# Design review: a nanobody against a Flavobacterium T9SS sorting domain

Target, a T9SS type A sorting domain-containing protein from Flavobacterium (possibly a single domain of it): MNRTQVNTNFYTIYPNPSNNIVNIDLKDQENQPEKRATITGELFDMMGQSKSKVEISNNKATFSVRGLNKGIYVLKIHINDKVESHQIAVE

Starting nanobody (VHH): EVQLVESGGGLVQAGGSLRLSCAASGSTSNILLIGWYRQAPGKQRVVVASINNQGNKEYSNSVKGRFTISRDNAKNTVYLQMNSLKPEDTAVYYCWLLGTFDGDYWGQGTQVTVSS

A model of the two together, with the target as the first chain:
Amino acid sequence: MNRTQVNTNFYTIYPNPSNNIVNIDLKDQENQPEKRATITGELFDMMGQSKSKVEISNNKATFSVRGLNKGIYVLKIHINDKVESHQIAVE
Amino acid sequence: EVQLVESGGGLVQAGGSLRLSCAASGSTSNILLIGWYRQAPGKQRVVVASINNQGNKEYSNSVKGRFTISRDNAKNTVYLQMNSLKPEDTAVYYCWLLGTFDGDYWGQGTQVTVSS
Repeated sequence: MNRTQVNTNFYTIYPNPSNNIVNIDLKDQENQPEKRATITGELFDMMGQSKSKVEISNNKATFSVRGLNKGIYVLKIHINDKVESHQIAVE
Repeated sequence: EVQLVESGGGLVQAGGSLRLSCAASGSTSNILLIGWYRQAPGKQRVVVASINNQGNKEYSNSVKGRFTISRDNAKNTVYLQMNSLKPEDTAVYYCWLLGTFDGDYWGQGTQVTVSS
């Protein structure tokens, strides 16, 4: 087995684009964050303003983008001291 | 690890222009956002402009129409063209980069001083 994929996302984010609800789900059951990790998501616009924060429990979460201006946002997911980031288009 | 090196700062008269450059070196796999912050004396660091990996750009209201951010992916370099400079643009300008797996990187800053 080759372990060259050390920089892969744990989560998939959908729908993307979204005009309402965004889901955070585990992408691969065989590739999970460490058990008992504290996992939070925070959504930022491209200018760094925080728009939403959510706790990710059991490798799942949902949050709303209703009322946000159309545009590109970045979801930062903190897994203890690590981060994975996703672009989300709001339409 | 990524290192960011800014250049192009200096002293310029009001109404003048400067072009800042930020060269990224080192290894990061996915650059999501890169951009510019500035910090005026005695104030907090604030965002000026950003550009994502698809070429989408955003600007603070104070610089719209005067500043243009652009990116050369082949050189891993981002630029800030600053026109119609005003004394309130005086600040240290910092390059900033967000990678997919590595969080944020910051440059050491370049001073821009706009005299009246």

The site spanned strands and loops of the target. On the strands, the binder's L32 lay against S85 and Q87, N56 against I72, and L98 against V74 and K76. Binder N52 and N53 hydrogen-bonded to Q87, T100 paired backbone to backbone with S85, and D104 formed a salt bridge with K76. The binder's L33 reached both V74 and a target loop bearing M46 and M47, which also met binder V47, S50 and E58. Binder F101 rested on the target's N7, T8 and N9 loop.

All structures and binding effects here are computed, not measured, and may be mistaken. Numbering is sequential along each chain, without an antibody scheme. Each trial was built on and compared with the incumbent, the best design up to that point.

## Trial 1: L33K+L98R+T100Q

L33K+L98R+T100Q was predicted to impair binding severely, and the starting design stayed. No reliable pose emerged. Both leucines, in CDR1 and CDR3, had touched the target's V74, so their replacements probably brought charge onto a nonpolar surface, with R98 also near the target's positive K76. The three effects could not be separated.

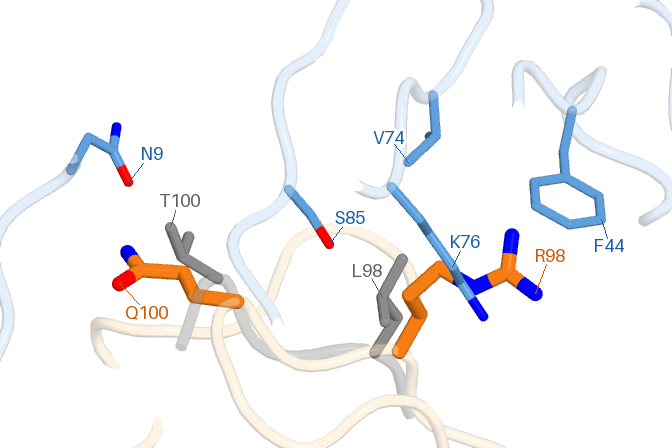
T100Q and L98R laid onto the earlier design's pose near target N9, V74, K76 and S85, with old side chains gray, new ones orange and target residues blue. The close-ups each come from a single predicted structure, whose polar contacts are dashed; the discussion ignores those that don't recur across predictions.

## Trial 2: S50V

With S50V, predicted affinity was much higher, and this design became the incumbent. The CDR2 serine had hydrogen-bonded to the backbone of the target's M46, whereas valine packed against that residue. Covering a methionine with a compact hydrophobic group was apparently worth more than the polar bond.

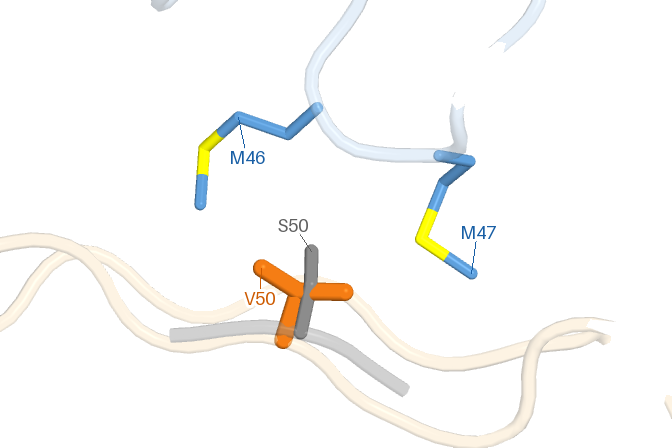
S50V beside the target's M46 and M47.

## Trial 3: L32R+V50L+N56D

Computed binding fell steeply with L32R+V50L+N56D, which was discarded. The old side chains had packed on the target's S85, M46 and I72, respectively, but the variant could not be placed with confidence. A long cation at 32, crowding at 50 and an acid beside the nonpolar I72 were all possible causes.

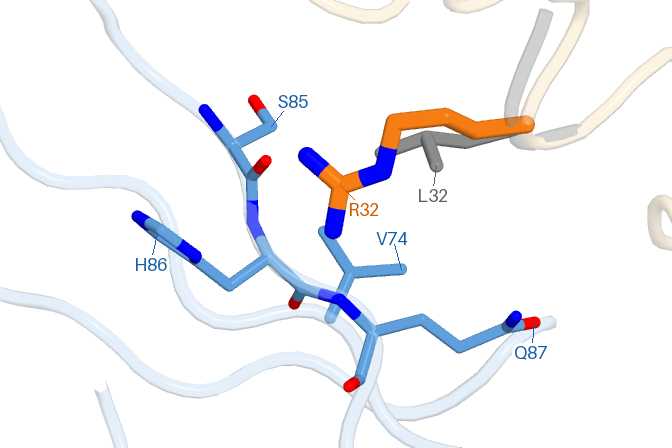
L32R laid onto the earlier design's pose, with target V74, S85, H86 and Q87.

## Trial 4: I51V+E58D+L98G

I51V+E58D+L98G was predicted to bind far more weakly and was dropped. Position 51 only grazed the target's M46 either way. The shorter D58 kept M47 but lost M46, which binder N56 now touched. Glycine at 98 gave up the target's V74 and K76, and further along CDR3, T100 lost its backbone pairing with S85 while F101 left N7 and T8. Removing the leucine may have loosened the whole loop, though it was not tested alone.

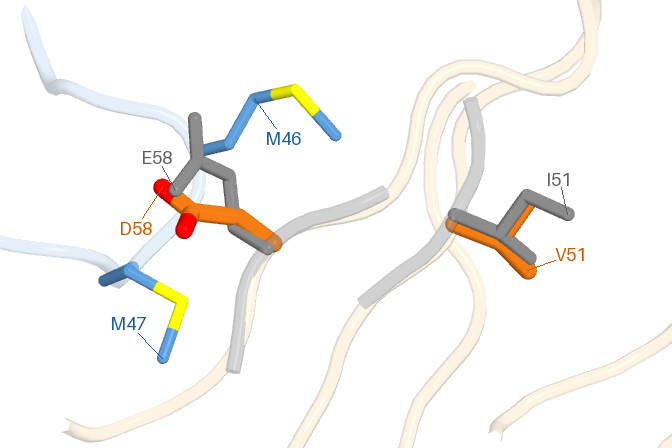
E58D and I51V with the target's M46 and M47.

## Trial 5: L33E

L33E sent computed binding sharply down, leaving the incumbent in place. Leucine had spanned the target's M46 and V74, and with glutamate there was no dependable pose. A carboxylate between those side chains would probably have to shed water without gaining a partner.

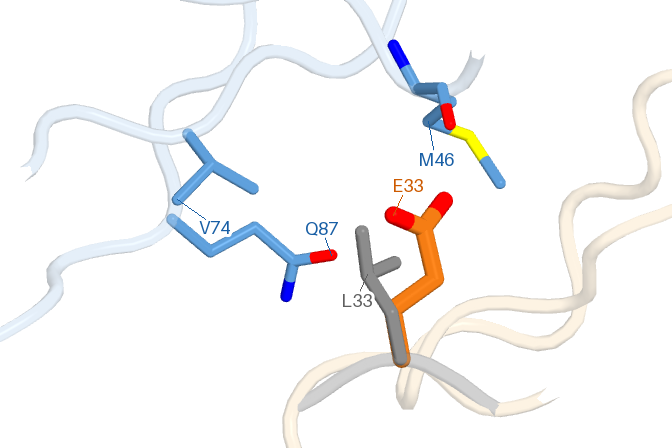
L33E laid onto the earlier design's pose, near target M46, V74 and Q87.

## Trial 6: V50K

V50K left predicted affinity essentially unchanged, and valine was retained. Lysine still packed on the target's M46, reached M47 as well, and hydrogen-bonded to the M46 backbone. Its hydrocarbon stem plausibly stood in for valine while its charged tip found a polar partner.

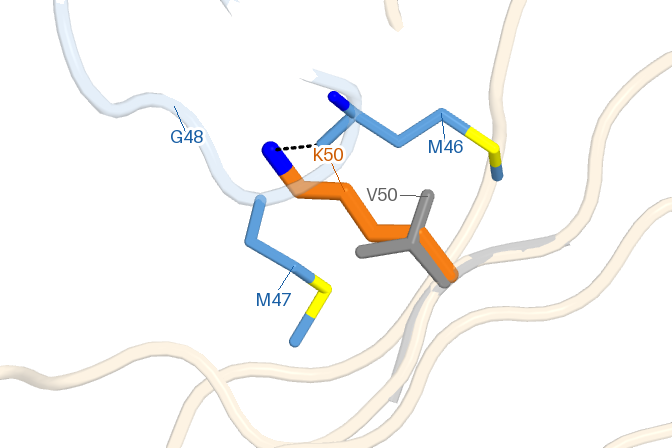
V50K alongside target M46, M47 and G48.

## Trial 7: L32G+F101Y

L32G+F101Y was predicted to weaken binding greatly and was not kept. L32 had rested on the target's S85 and F101 on N7, T8 and N9, but the variant had no trustworthy pose. Glycine removed a whole side chain and could make CDR1 more flexible, while tyrosine added only a hydroxyl. That made L32G the likelier cause, without proving it.

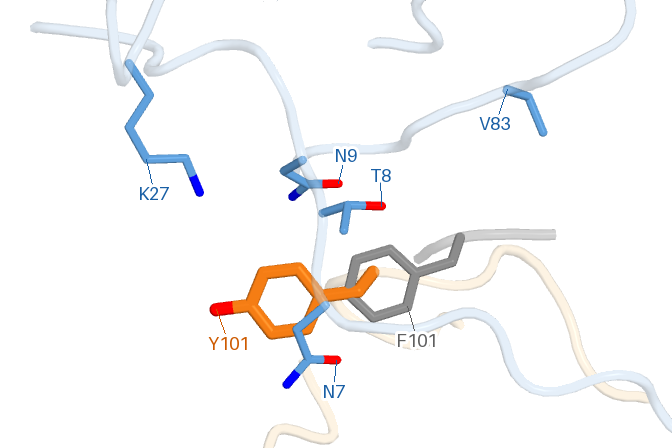
F101Y with the target's N7, T8, N9, K27 and V83.

## Trial 8: N56I+G99R

N56I+G99R was predicted to improve binding, and both changes entered the incumbent. Like the asparagine before it, I56 packed on the target's I72, now as a hydrophobic match. Position 99 remained in only marginal contact with S85. Binder L98 gained packing on S85, while N52 stopped packing on Q87 but kept its hydrogen bond. Either a better partner for I72 or a less flexible CDR3 could have helped.

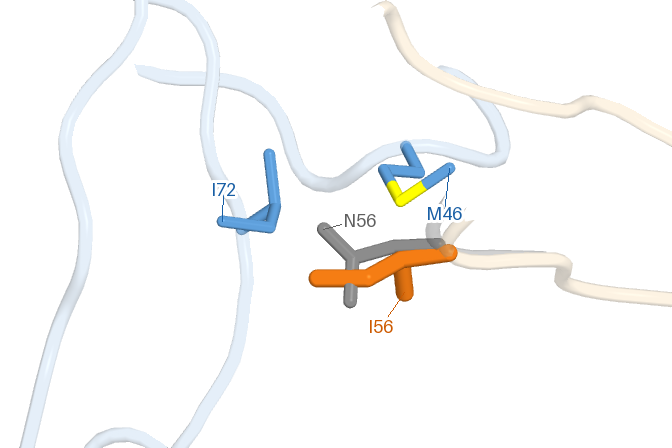
N56I near the target's M46 and I72.

## Trial 9: L33Y

Predicted affinity was far lower with L33Y, so leucine stayed. Tyrosine kept the target's M46 and V74 and added I72, but neighboring binder L32 lost its contact with H86. The ring may have been too bulky to sit there without disturbing CDR1, despite reaching more of the target.

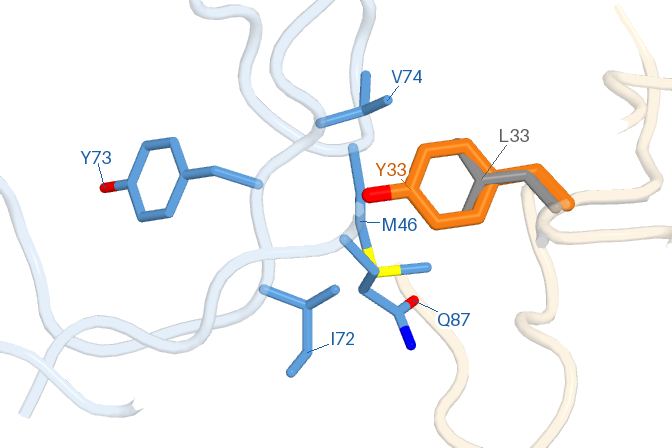
L33Y among target M46, I72, Y73, V74 and Q87.

## Trial 10: N52I+R99P

N52I+R99P brought a large drop in computed binding and was set aside. I52 packed on the target's I72 in place of hydrogen-bonding to Q87, and P99, like arginine, scarcely met S85. The binder shifted: its Y37, V47 and W96 gained contact with M46, while L33 left V74, V47 left M47 and N53 lost its bond to Q87. Losing the polar hold on Q87 or constraining CDR3 with proline could each have been responsible.

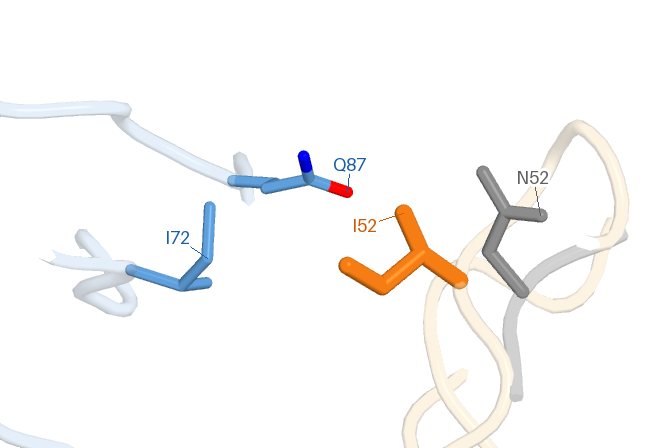
N52I near target I72 and Q87, with the old binder laid onto the new pose.

## Trial 11: G103T

G103T was predicted to bind more weakly, and glycine was kept. Both residues merely brushed the target's V83, but binder L32 lost H86 and L98 lost S85. The cost seemed indirect, perhaps because CDR3 needed a backbone shape easier for glycine than for a branched residue.

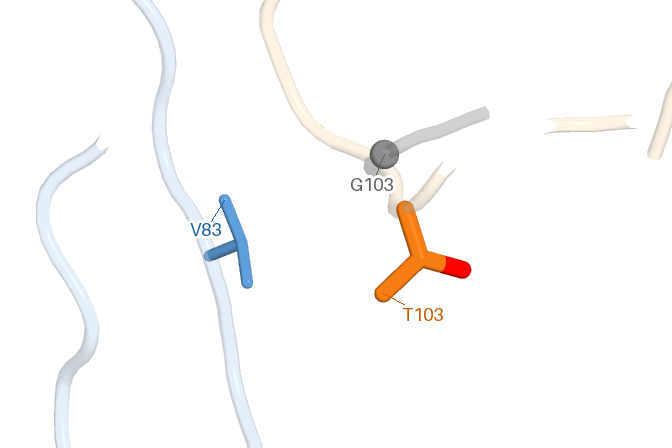
G103T next to the target's V83.

## Trial 12: V50S+E58A

Computed binding went down with V50S+E58A, and the incumbent stood. Serine again traded packing on the target's M46 for a bond to its backbone, and alanine kept M46 but could not reach M47. Binder L33 lost V74, while D104 regained its salt bridge with K76. Thinner coverage of the methionines was a plausible cause.

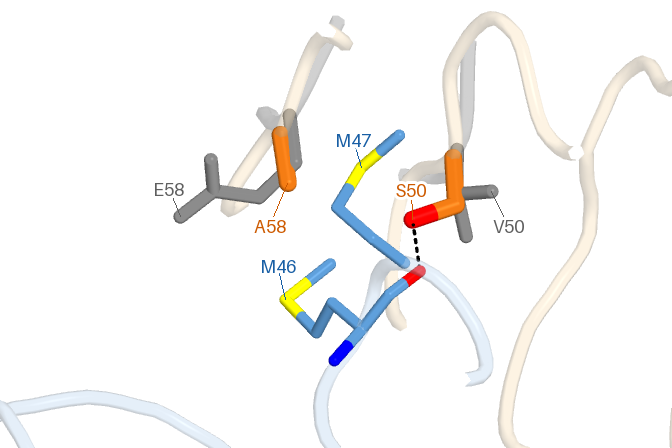
E58A and V50S beside target M46 and M47.

## Trial 13: V50N+N52S

V50N+N52S was predicted to impair binding heavily and went no further. N50 hydrogen-bonded to the backbone of the target's M46 where valine had packed, and the shorter S52 touched M46 instead of bonding to Q87. The pair gave up a hydrophobic contact and a polar one, and either loss may have mattered.

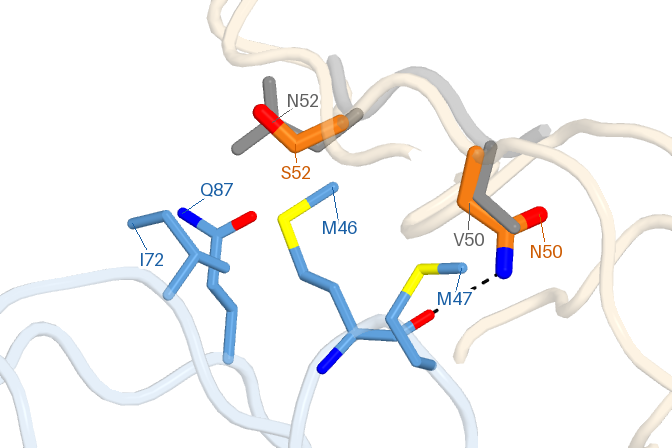
N52S and V50N with target M46, M47, I72 and Q87.

## Trial 14: V50S

V50S alone made predicted affinity much lower, so valine remained. Serine bonded to the target's M46 backbone and also packed on that residue, and binder D104 again paired with K76, yet these did not compensate. Together with trials 2 and 6, this suggested that position 50 needed more hydrocarbon than serine offered. The loss was greater than in trial 12, so E58A had probably not driven that result.

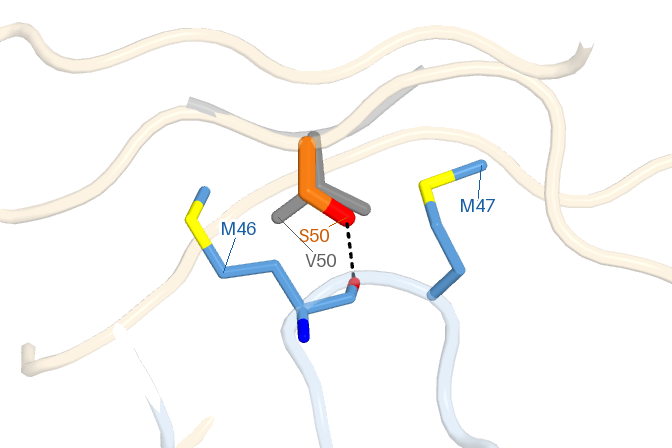
V50S against the target's M46 and M47.

## Trial 15: E58Y+G103K

E58Y+G103K was predicted to bind much more weakly and was rejected. Y58 held the target's M46 but not M47, and K103 made no lasting contact where glycine had grazed V83. The pose moved, pulling binder L33 off M46 and V74 and binder V47 off M47. New contacts from binder L32 to Q87, Y37 to the M46 backbone and V46 to M47 evidently did not make up for that. Either larger side chain might have forced the shift.

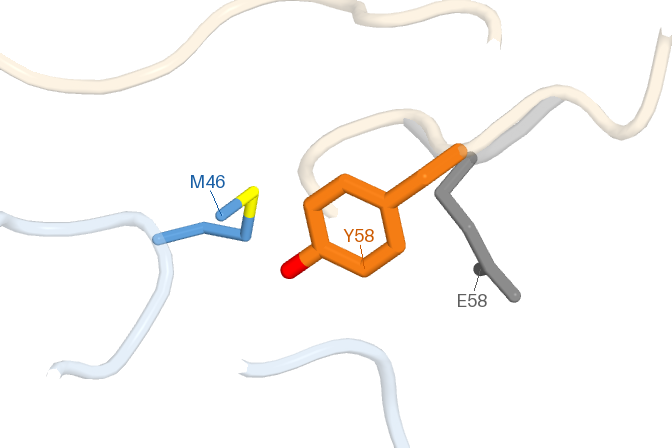
E58Y near target M46, with the old binder laid onto the new pose.

## Trial 16: N53L+Q54Y

With N53L+Q54Y, computed binding dropped a long way, and neither change was adopted. Leucine could not replace the hydrogen bond from N53 to the target's Q87 and made no stable contact. Y54 packed on Q87, where glutamine had only skimmed it and I72. The target's amide seemed better served by a polar partner than by a nearby ring.

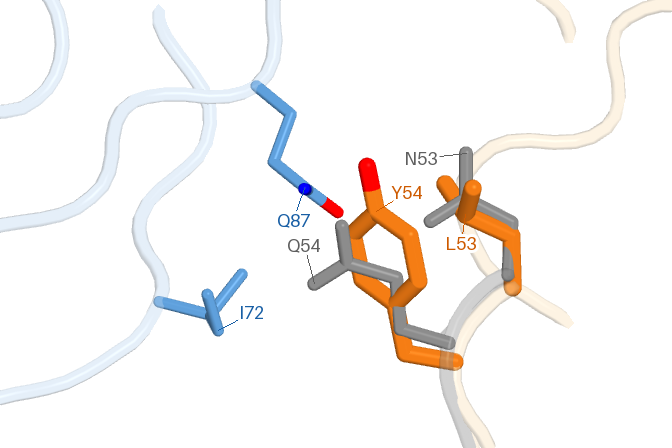
Q54Y and N53L with the target's I72 and Q87.

## Trial 17: L98K

L98K was predicted to impair binding strongly, and the incumbent was unchanged. Leucine had packed on the target's V74, K76 and S85. Lysine lost that packing and put a positive charge close to K76, while binder L32 lost H86. Repulsion probably compounded the lost hydrophobic contact, as it may have with arginine in trial 1.

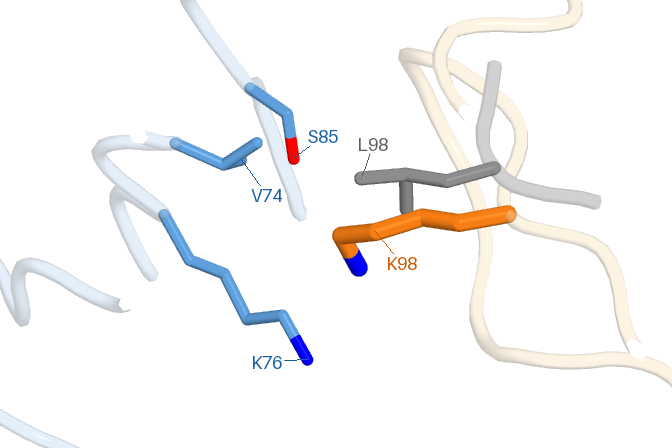
L98K facing target V74, K76 and S85.

## Trial 18: N30G+L33I+F101Y

Predicted affinity was higher with N30G+L33I+F101Y, which became the incumbent. Position 30 had no consistent target contact before or after. I33 kept the target's M46 but let go of V74. Y101 covered N7, T8 and N9, where phenylalanine had by then touched only N7. Binder R99 and T100 gained hydrogen bonds to N7 and N9, respectively, and L32 gained packing on Q87.

Closer seating of CDR3 on this polar loop was a plausible explanation, although no single change could be credited. Tyrosine's acceptability here also strengthened the suspicion against L32G in trial 7.

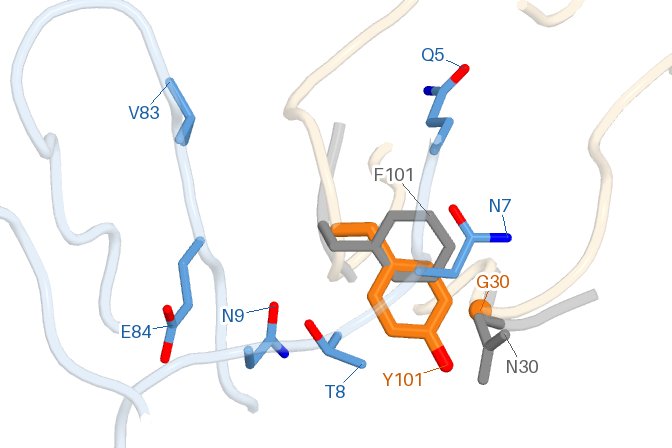
F101Y and N30G with target Q5, N7, T8, N9, V83 and E84.

## Trial 19: S29E+N52E

S29E+N52E lowered computed binding and was not carried forward. E29 hydrogen-bonded to the target's N7, which serine had hardly reached. E52 preserved asparagine's packing on M46 and bond to Q87, and binder I33 picked up V74. The contacts did not explain the decline, though partly burying new charges may have carried a cost.

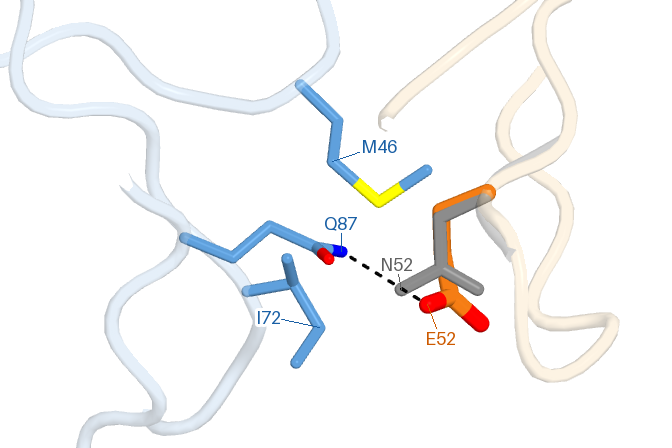
N52E near target M46, I72 and Q87.

## The final design

The best design overall came from trial 18 and carried N30G+L33I+S50V+N56I+G99R+F101Y. It was predicted to bind far more tightly than the start, with a confidently modelled interface.

Final sequence: EVQLVESGGGLVQAGGSLRLSCAASGSTSGILIIGWYRQAPGKQRVVVAVINNQGIKEYSNSVKGRFTISRDNAKNTVYLQMNSLKPEDTAVYYCWLLRTYDGDYWGQGTQVTVSS

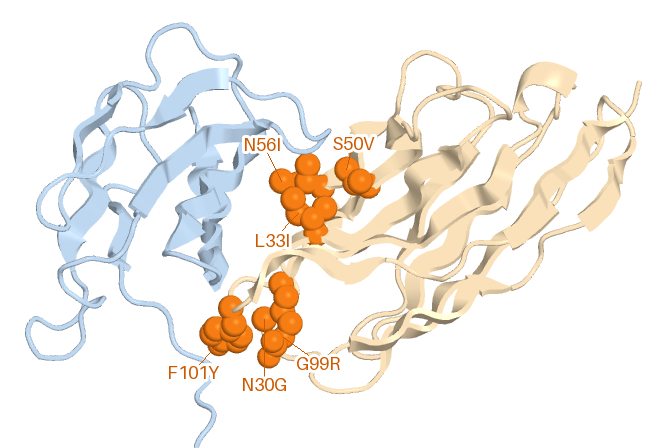
The whole final complex, with the target pale blue, the binder pale orange and side chains that differ from the start as orange spheres.

## What this target wants from a binder

The predictions favored moderately sized aliphatic side chains over the target's M46, I72 and V74. The clearest case was valine at binder position 50, where lysine was comparable but serine was much poorer. Leucine or isoleucine suited 33, and leucine suited 98, against V74 and K76. Isoleucine at 56 matched I72, although it was only tested in combination. Binder V47 and E58 covered M47, and L32 lay along S85, H86 and Q87.

Around that core, the favored design made polar contacts. Binder N52 and N53 bonded to the target's Q87, while T100 and D102 paired through their backbones with S85 and V83. Binder R99, T100 and Y101 engaged the loop from N7 to N9 through hydrogen bonds and an aromatic ring. The salt bridge from binder D104 to K76 appeared dispensable.

The predictions argued against glutamate or tyrosine at 33, a positive charge at 98 and threonine in place of G103. With less certainty, since the changes came in groups, they also disfavored removing the side chain at 32 or 98 and replacing either asparagine that held Q87. Extra contacts alone were a poor guide, as several variants gained some while their predicted affinity fell.